# Editing a nanobody against a Nocardia phosphopantetheine-binding protein

Target, a phosphopantetheine-binding protein (possibly one domain) from an unclassified Nocardia: MTATTTKVASYITSSFARDLVGTELPGDADLHAMGIVNSLGLVRLVSWVGQEFDIPVAELDFTPDQFHTVDRIVEFIRIHTDRRP

Starting nanobody, numbered sequentially along the chain: DVQLVESGGGLVQPGGSLRLSCAASGRTSNINFMGWFRQAPGKAREFVVAIDVPGEEDDAVSLEGRFTISRDNAKNTVYLQINSLRPEDTAVYYCASLVERRSSDSGPIRFRFYWGQGTLVTVSS

This is the structural model for those sequences.
């Protein structure tokens, strides 16, 4: 379990699904299908990821699939923080 | 491409009200939502309110009940009404939009943020 994975999962539960605080959110759980993150929630989530991990999301294209699960979000973060030109 | 222009910032007294405007231009038919963020000096940018543009009315989420968003679809404009202003509301307020993009008919739908330049709200006696 990475520090990034823990930070992302904790933000999601505390911000969008407080009834799941203290339970493990599976990394492959589809946040949209579960009703945890809707279209407005996606905006908040992507904005938080950009701020928290210093990723210039305002200059990037992204797809909803990249933010469907904790695992996908962590991968997005890894891609945009490992390869700084 | 979408351009966003904020207006309506200024100096107001505590307890007052202010209405901010954000006009969108360019390829506005692809906007999924519009909303407002704010950033006080030395603090992170904070979500204030957003509204779905092509969807349901009143599908909006706000920081507090003092913040109300409305839209004028004919003008591609959203408004932020801030009531009962407090000194802690002092910040630069940014309009934001999430815009749908397609690279091809068979390709995935992509999203991109567009931001305005910000308008300063100062709450002081």
């Amino acid at each position: 379990m990475t520090a990034t994975t823990t930070k992302v999962a904790s933000y999601i539960t505390s911000s969008f699904a407080r009834d799941l605080v203290g339970t493990e959110l599976p990394g492959d759980a589809d946040l949209h299908a579960m009703g945890i993150v809707n279209s407005l929630g996606l905006v908040r989530l992507v904005s938080w990821v950009g701020q928290e991990f210093d990723i210039p999301v305002a200059e990037l294209d992204f797809t909803p699939d990249q933010f469907h699960t904790v695992d996908r979000i962590v991968e997005f973060i890894r891609i945009h923080t490992d390869r700084r030109p | 491409d979408v351009q966003l222009v904020e207006s309506g910032g200024g100096l107001v007294q505590p307890g007052g009200s202010l209405r901010l405007s954000c006009a969108a231009s360019g390829r506005t038919s692809n906007i999924n939502f519009m909303g407002w963020f704010r950033q006080a000096p030395g603090k992170a940018r904070e979500f204030v309110v957003a509204i779905d543009v092509p969807g349901e009315e009143d599908d909006a989420v706000s920081l507090e009940g003092r913040f109300t968003i409305s839209r004028d679809n004919a003008k591609n404009t959203v408004y932020l009404q801030i009531n009962s202003l407090r000194p802690e509301d002092t910040a630069v307020y940014y309009c934001a939009s999430l815009v749908e993009r397609r690279s091809s008919d068979s390709g995935p739908i992509r999203f991109r943020f567009y931001w305005g330049q910000g308008t300063l709200v100062t709450v002081s006696s």

Every structure and binding effect described here came from computation, not from experiment.

## L98F, E100R and F111N

Combining L98F, E100R and F111N in CDR3 weakened the modelled interaction, so the starting design remained the baseline. Binder L98 had rested against target F62, F111 had lain against target F62 and P64, and E100 had made no stable contact. The variant could not be placed reliably, leaving the responsible edit unknown.

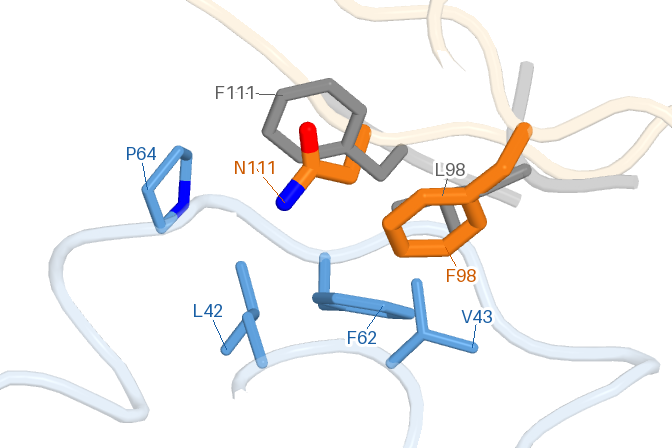
F111N and L98F near target L42, V43, F62 and P64, with old side chains gray, new ones orange and target residues blue. Throughout, dashed lines are the polar contacts of just the one model drawn; the text follows the consensus of the predictions, so the two can differ.

## R110E, R112K and F113M

With R110E, R112K and F113M in CDR3, predicted binding was about the same, and the baseline stood. Binder E110 brought a like charge near target D61, while K112 traded the D61 salt bridge for a hydrogen bond to the target's A58 backbone. Binder M113 kept target V46 but lost V43 and F62. The contacts did not explain why these changes cost so little.

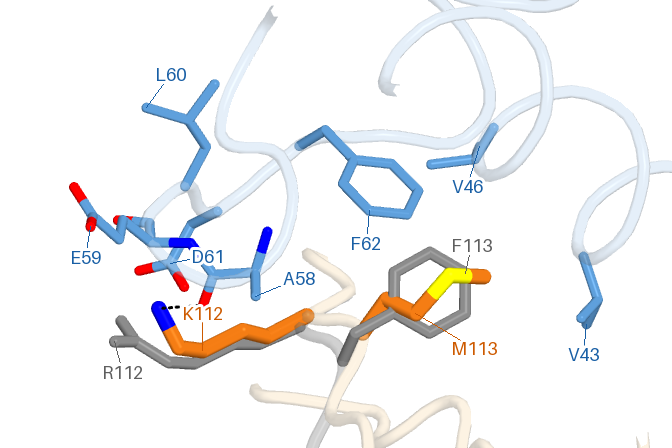
F113M and R112K with target V43, V46, A58, D61 and F62.

## F33W, F111A and F113P

The variant carrying F33W, F111A and F113P was less likely to bind, by the model, and was dropped. The original rings had covered hydrophobic target residues: L40 and V43 from CDR1, and V43, V46, F62 and P64 from CDR3. No dependable pose emerged. Crowding by tryptophan or backbone restriction by proline could have contributed.

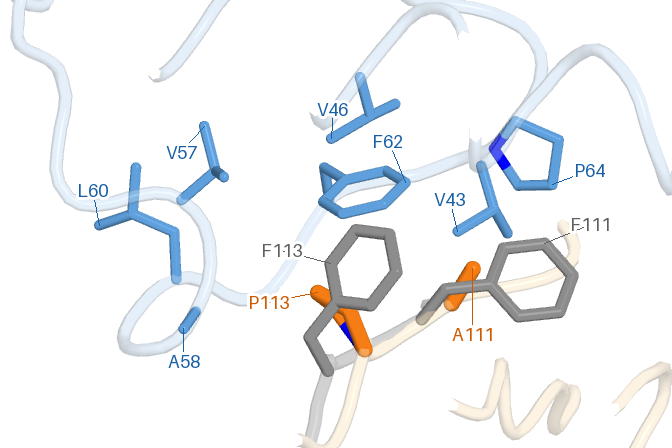
F111A and F113P with target V43, V46, F62 and P64.

## N32L, F33V and F111N

N32L and F33V in CDR1, together with F111N, gave a stronger modelled interaction and a new baseline. Binder L32 grazed target S39, and the smaller V33 added S39 while retaining L40 and V43. N111 preserved the backbone-to-backbone hydrogen bond with target F62 and the contacts with F62 and P64, suggesting that the ring was unnecessary. Binder I109 gained target P64, while R110 loosened from target T63. No single edit could be credited.

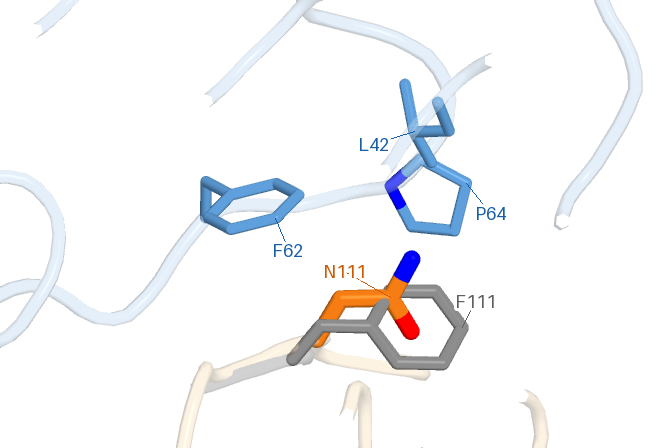
F111N with target L42, F62 and P64.

## L98F

L98F alone left predicted binding essentially unchanged and was not kept. Like leucine, the ring met target V43 and F62, and it also reached L42. Binder W115 gained a hydrogen bond to the target's A58 backbone. This hydrophobic patch apparently accommodated either side chain.

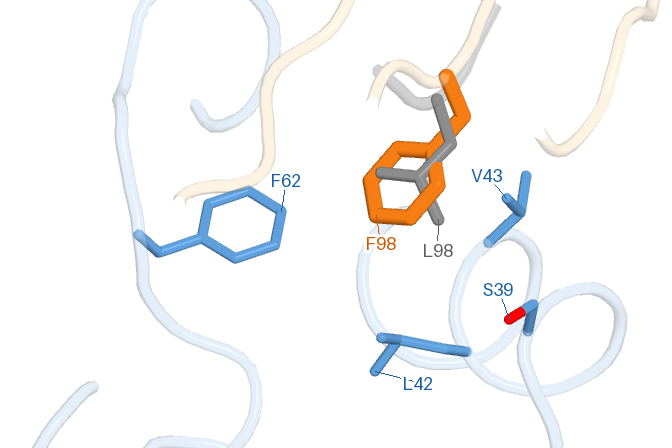
L98F with target S39, L42, V43 and F62.

## L98E

The L98E variant was expected to be a much weaker binder and was discarded. It had no reliable pose. Leucine had sat against target V43 and F62, where a carboxylate would probably shed water without finding a compensating partner.

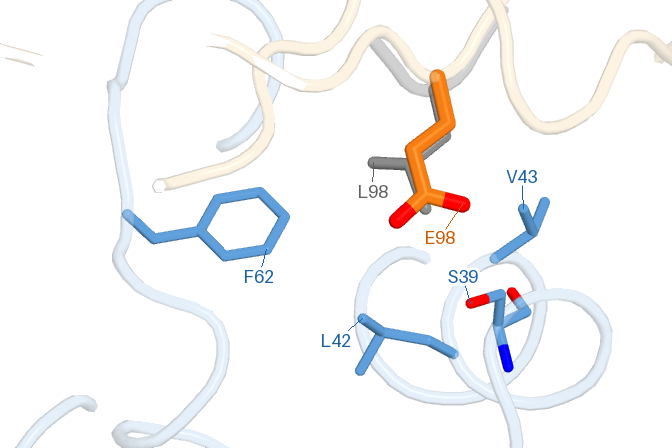
L98E, overlaid on the earlier design's pose, with target L42, V43 and F62.

## A50K, I109V and R112W

A50K in CDR2, with I109V and R112W, made the design far less likely to bind, by the model, and the baseline stayed. Its placement was uncertain. Lysine introduced charge where binder A50 had brushed target L40, valine shortened the side chain against target P64, and tryptophan could not form the salt bridge with target D61. Any of these might have mattered.

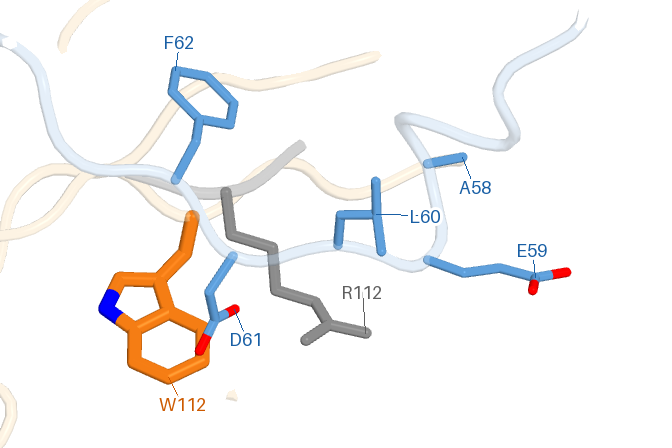
R112W, overlaid on the earlier design's pose, with target A58, E59, D61 and F62.

## D58S

D58S in CDR2 made little difference to the modelled interaction and was not adopted. Serine gave up the aspartate's contact with target L40 and its salt bridge with target R44. Binder V61, R110 and R112 gained contacts with target L40, D61 and E59, respectively, perhaps offsetting the loss.

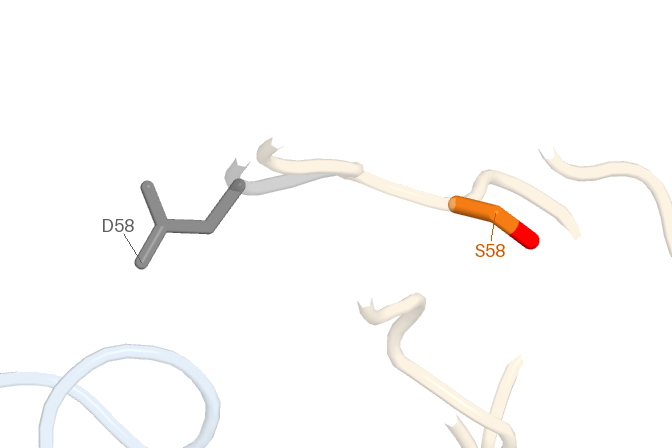
D58S, with the old binder overlaid on the new pose and no target residue near enough to draw.

## S106T, P108I and R110L

The CDR3 edits S106T, P108I and R110L produced an expected stronger binder, which became the baseline. Binder T106 stayed clear of the target, like the serine before it, and I108 skimmed target T63. L110 settled against target D61, replacing arginine's glancing contacts with D61, F62 and T63. Binder R112 gained target E59, while I109 left target P64. The loop may have seated better, though the edits were not tested separately.

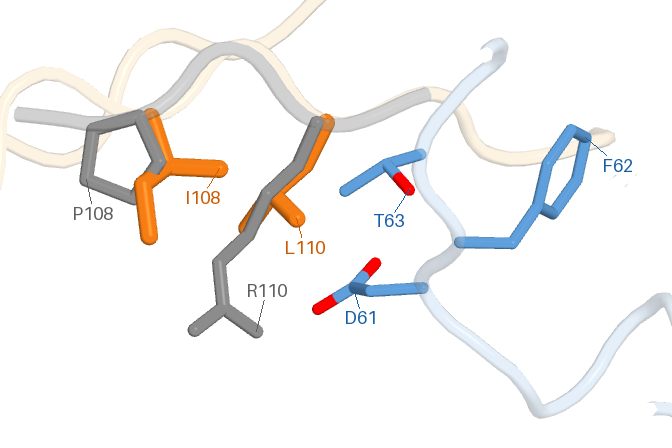
R110L and P108I with target D61, F62 and T63.

## L98E

On this baseline, L98E weakened the modelled interaction and was rejected. Glutamate touched target V43 just as leucine had, so the contact itself survived. The likely cost was placing a charge against a nonpolar surface.

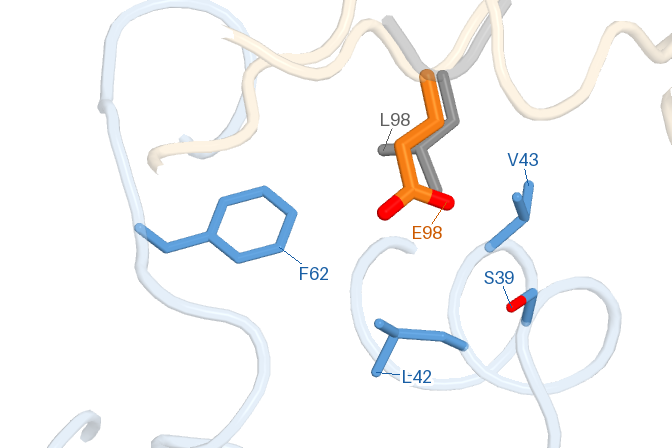
L98E with target S39, L42, V43 and F62.

## V33Y, A50L and R112L

With V33Y, A50L and R112L, the modelled interaction became much weaker, and no trustworthy pose remained. Binder positions 33 and 50 both grew beside target L40, possibly crowding it. Leucine at 112 also removed the positive charge that had faced target E59 and D61. None was kept.

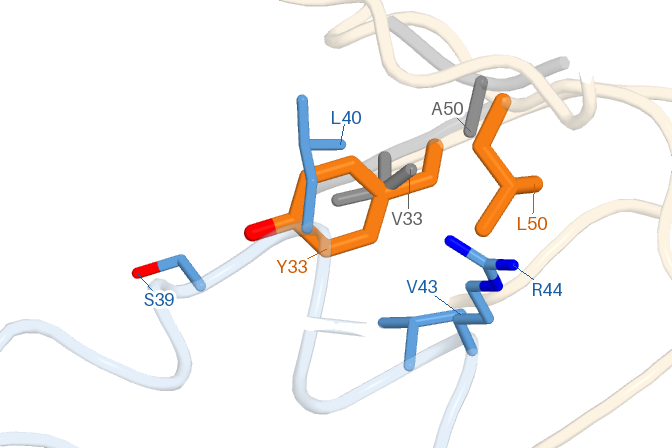
V33Y and A50L with target S39, L40, V43 and R44.

## L32T, D52I and N111E

L32T, D52I and N111E left the design about as likely to bind, by the model, and the baseline held. Binder T32 lost a faint contact with target S39. In CDR2, I52 met target L40 as aspartate had, although V33 lost it, and F113 gained target S47. Binder E111 retained target F62 and P64, including the F62 backbone hydrogen bond, which needs no particular side chain.

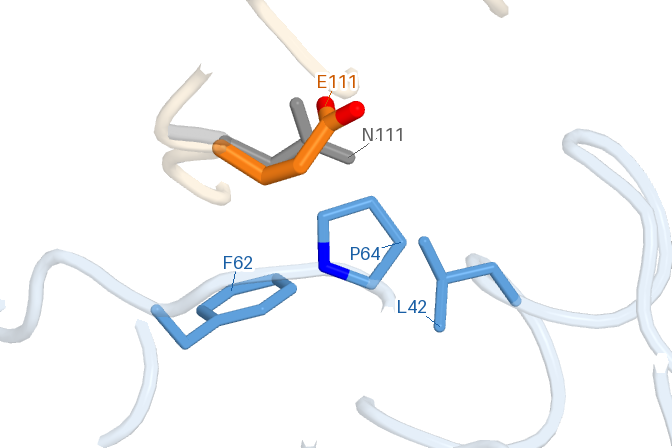
N111E with target L42, F62 and P64.

## A50M

A50M gave an expected weaker binder and was set aside. Methionine reached target V43, whereas alanine had only brushed L40, and binder I109 and F113 gained target P64 and V57. These added contacts did not explain the decline, but there may have been little room for a long side chain.

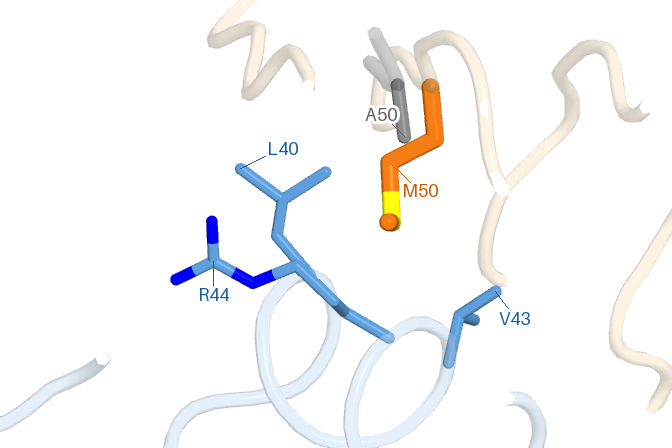
A50M with target L40, V43 and R44.

## V33K, D52E and F113D

The V33K, D52E and F113D variant was far less likely to bind, by the model, and was not pursued. It could not be positioned with confidence. E52 lengthened an acidic side chain beside target L40. More suggestively, K33 and D113 put charges where nonpolar binder residues had covered target L40, V43, V46 and F62.

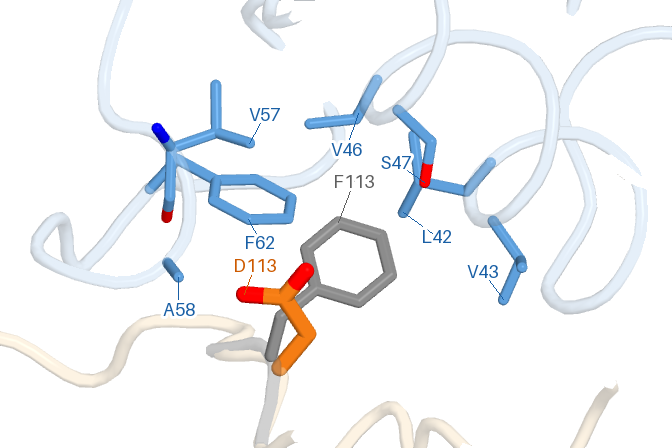
F113D, overlaid on the earlier design's pose, with target V43, V46 and F62.

## V33F, I51F and L98T

V33F, I51F and L98T sharply weakened the modelled interaction, leaving no credible pose and the baseline unchanged. Rings at binder positions 33 and 51 added bulk near target L40, while threonine offered target V43 less hydrophobic surface than leucine. The starting design had accommodated F33, so that ring alone was an unconvincing explanation.

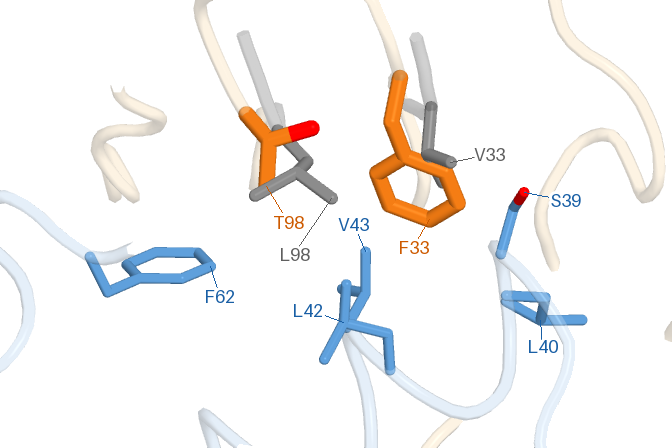
V33F and L98T with target S39, L40, V43 and F62.

## L110V, R112F and F113G

Together, L110V, R112F and F113G yielded an expected weaker binder, which was not retained. The contacts shifted along CDR3: V110 took over the backbone hydrogen bond with target F62 from N111, and I109 and N111 met target D61. Binder F112, unable to form a salt bridge, lay against target V43, V57, A58 and F62, while G113 made no lasting contact. This rearrangement may have suited the surface less well.

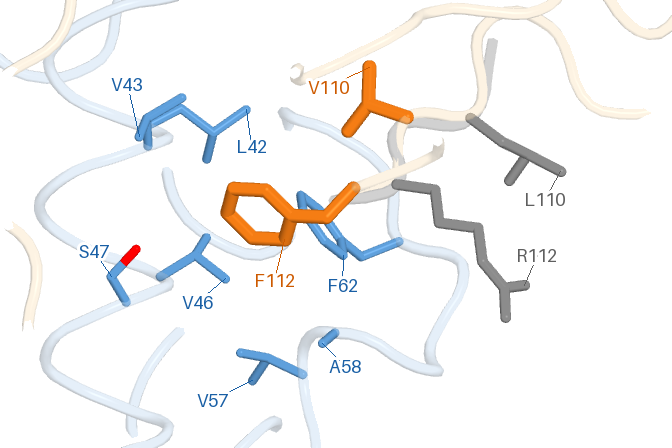
R112F and L110V with target V43, V57, A58 and F62.

## F113S

F113S strengthened the modelled interaction and was carried forward. Serine gave up the ring's contacts with target V43, V46 and F62 and only grazed V57 and A58. However, binder framework residues R45 and W115 gained a hydrogen bond and a packing contact, respectively, with target S47, and R112 hydrogen-bonded to the target's A58 backbone. A small, uncharged polar residue may have let its neighbours approach more closely.

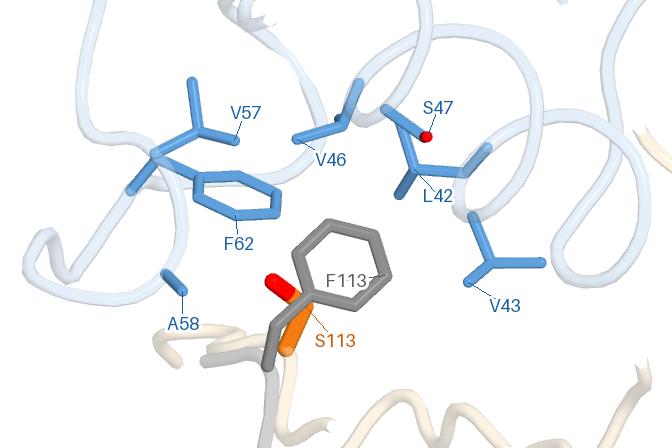
F113S with target V43, V46, V57, A58 and F62.

## The resulting design and what the target favors

The best design carried N32L, F33V, S106T, P108I, R110L, F111N and F113S. It was expected to be a much stronger binder than the start, although its predicted interface was only moderately confident.

Final sequence: DVQLVESGGGLVQPGGSLRLSCAASGRTSNILVMGWFRQAPGKAREFVVAIDVPGEEDDAVSLEGRFTISRDNAKNTVYLQINSLRPEDTAVYYCASLVERRSSDTGIILNRSYWGQGTLVTVSS

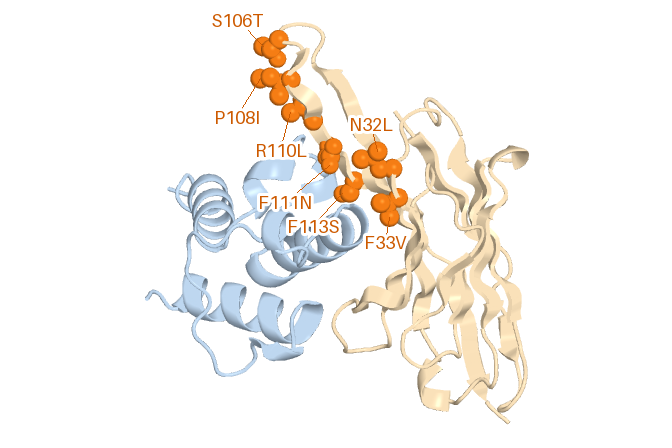
The final complex, with the target pale blue, the binder pale orange and side chains differing from the start as orange spheres.

The predictions favor nonpolar cover for target L40, L42 and V43, supplied by a compact valine at binder position 33 and leucine or phenylalanine at 98. Along target E59 to P64, they favor a backbone hydrogen bond from binder 111 to F62, which several side chains supported. Binder R101 and R112 formed salt bridges with target D61, with L110 alongside, though the need for each was not isolated. Serine was preferred at binder 113, with framework F37, R45 and W115 meeting target S47, and F47 meeting target R44.

The predictions most clearly disfavor glutamate at binder 98 and enlargement of A50. Evidence from combined edits also cautions against charge at 33 or 113 and against hydrophobic replacements for R112.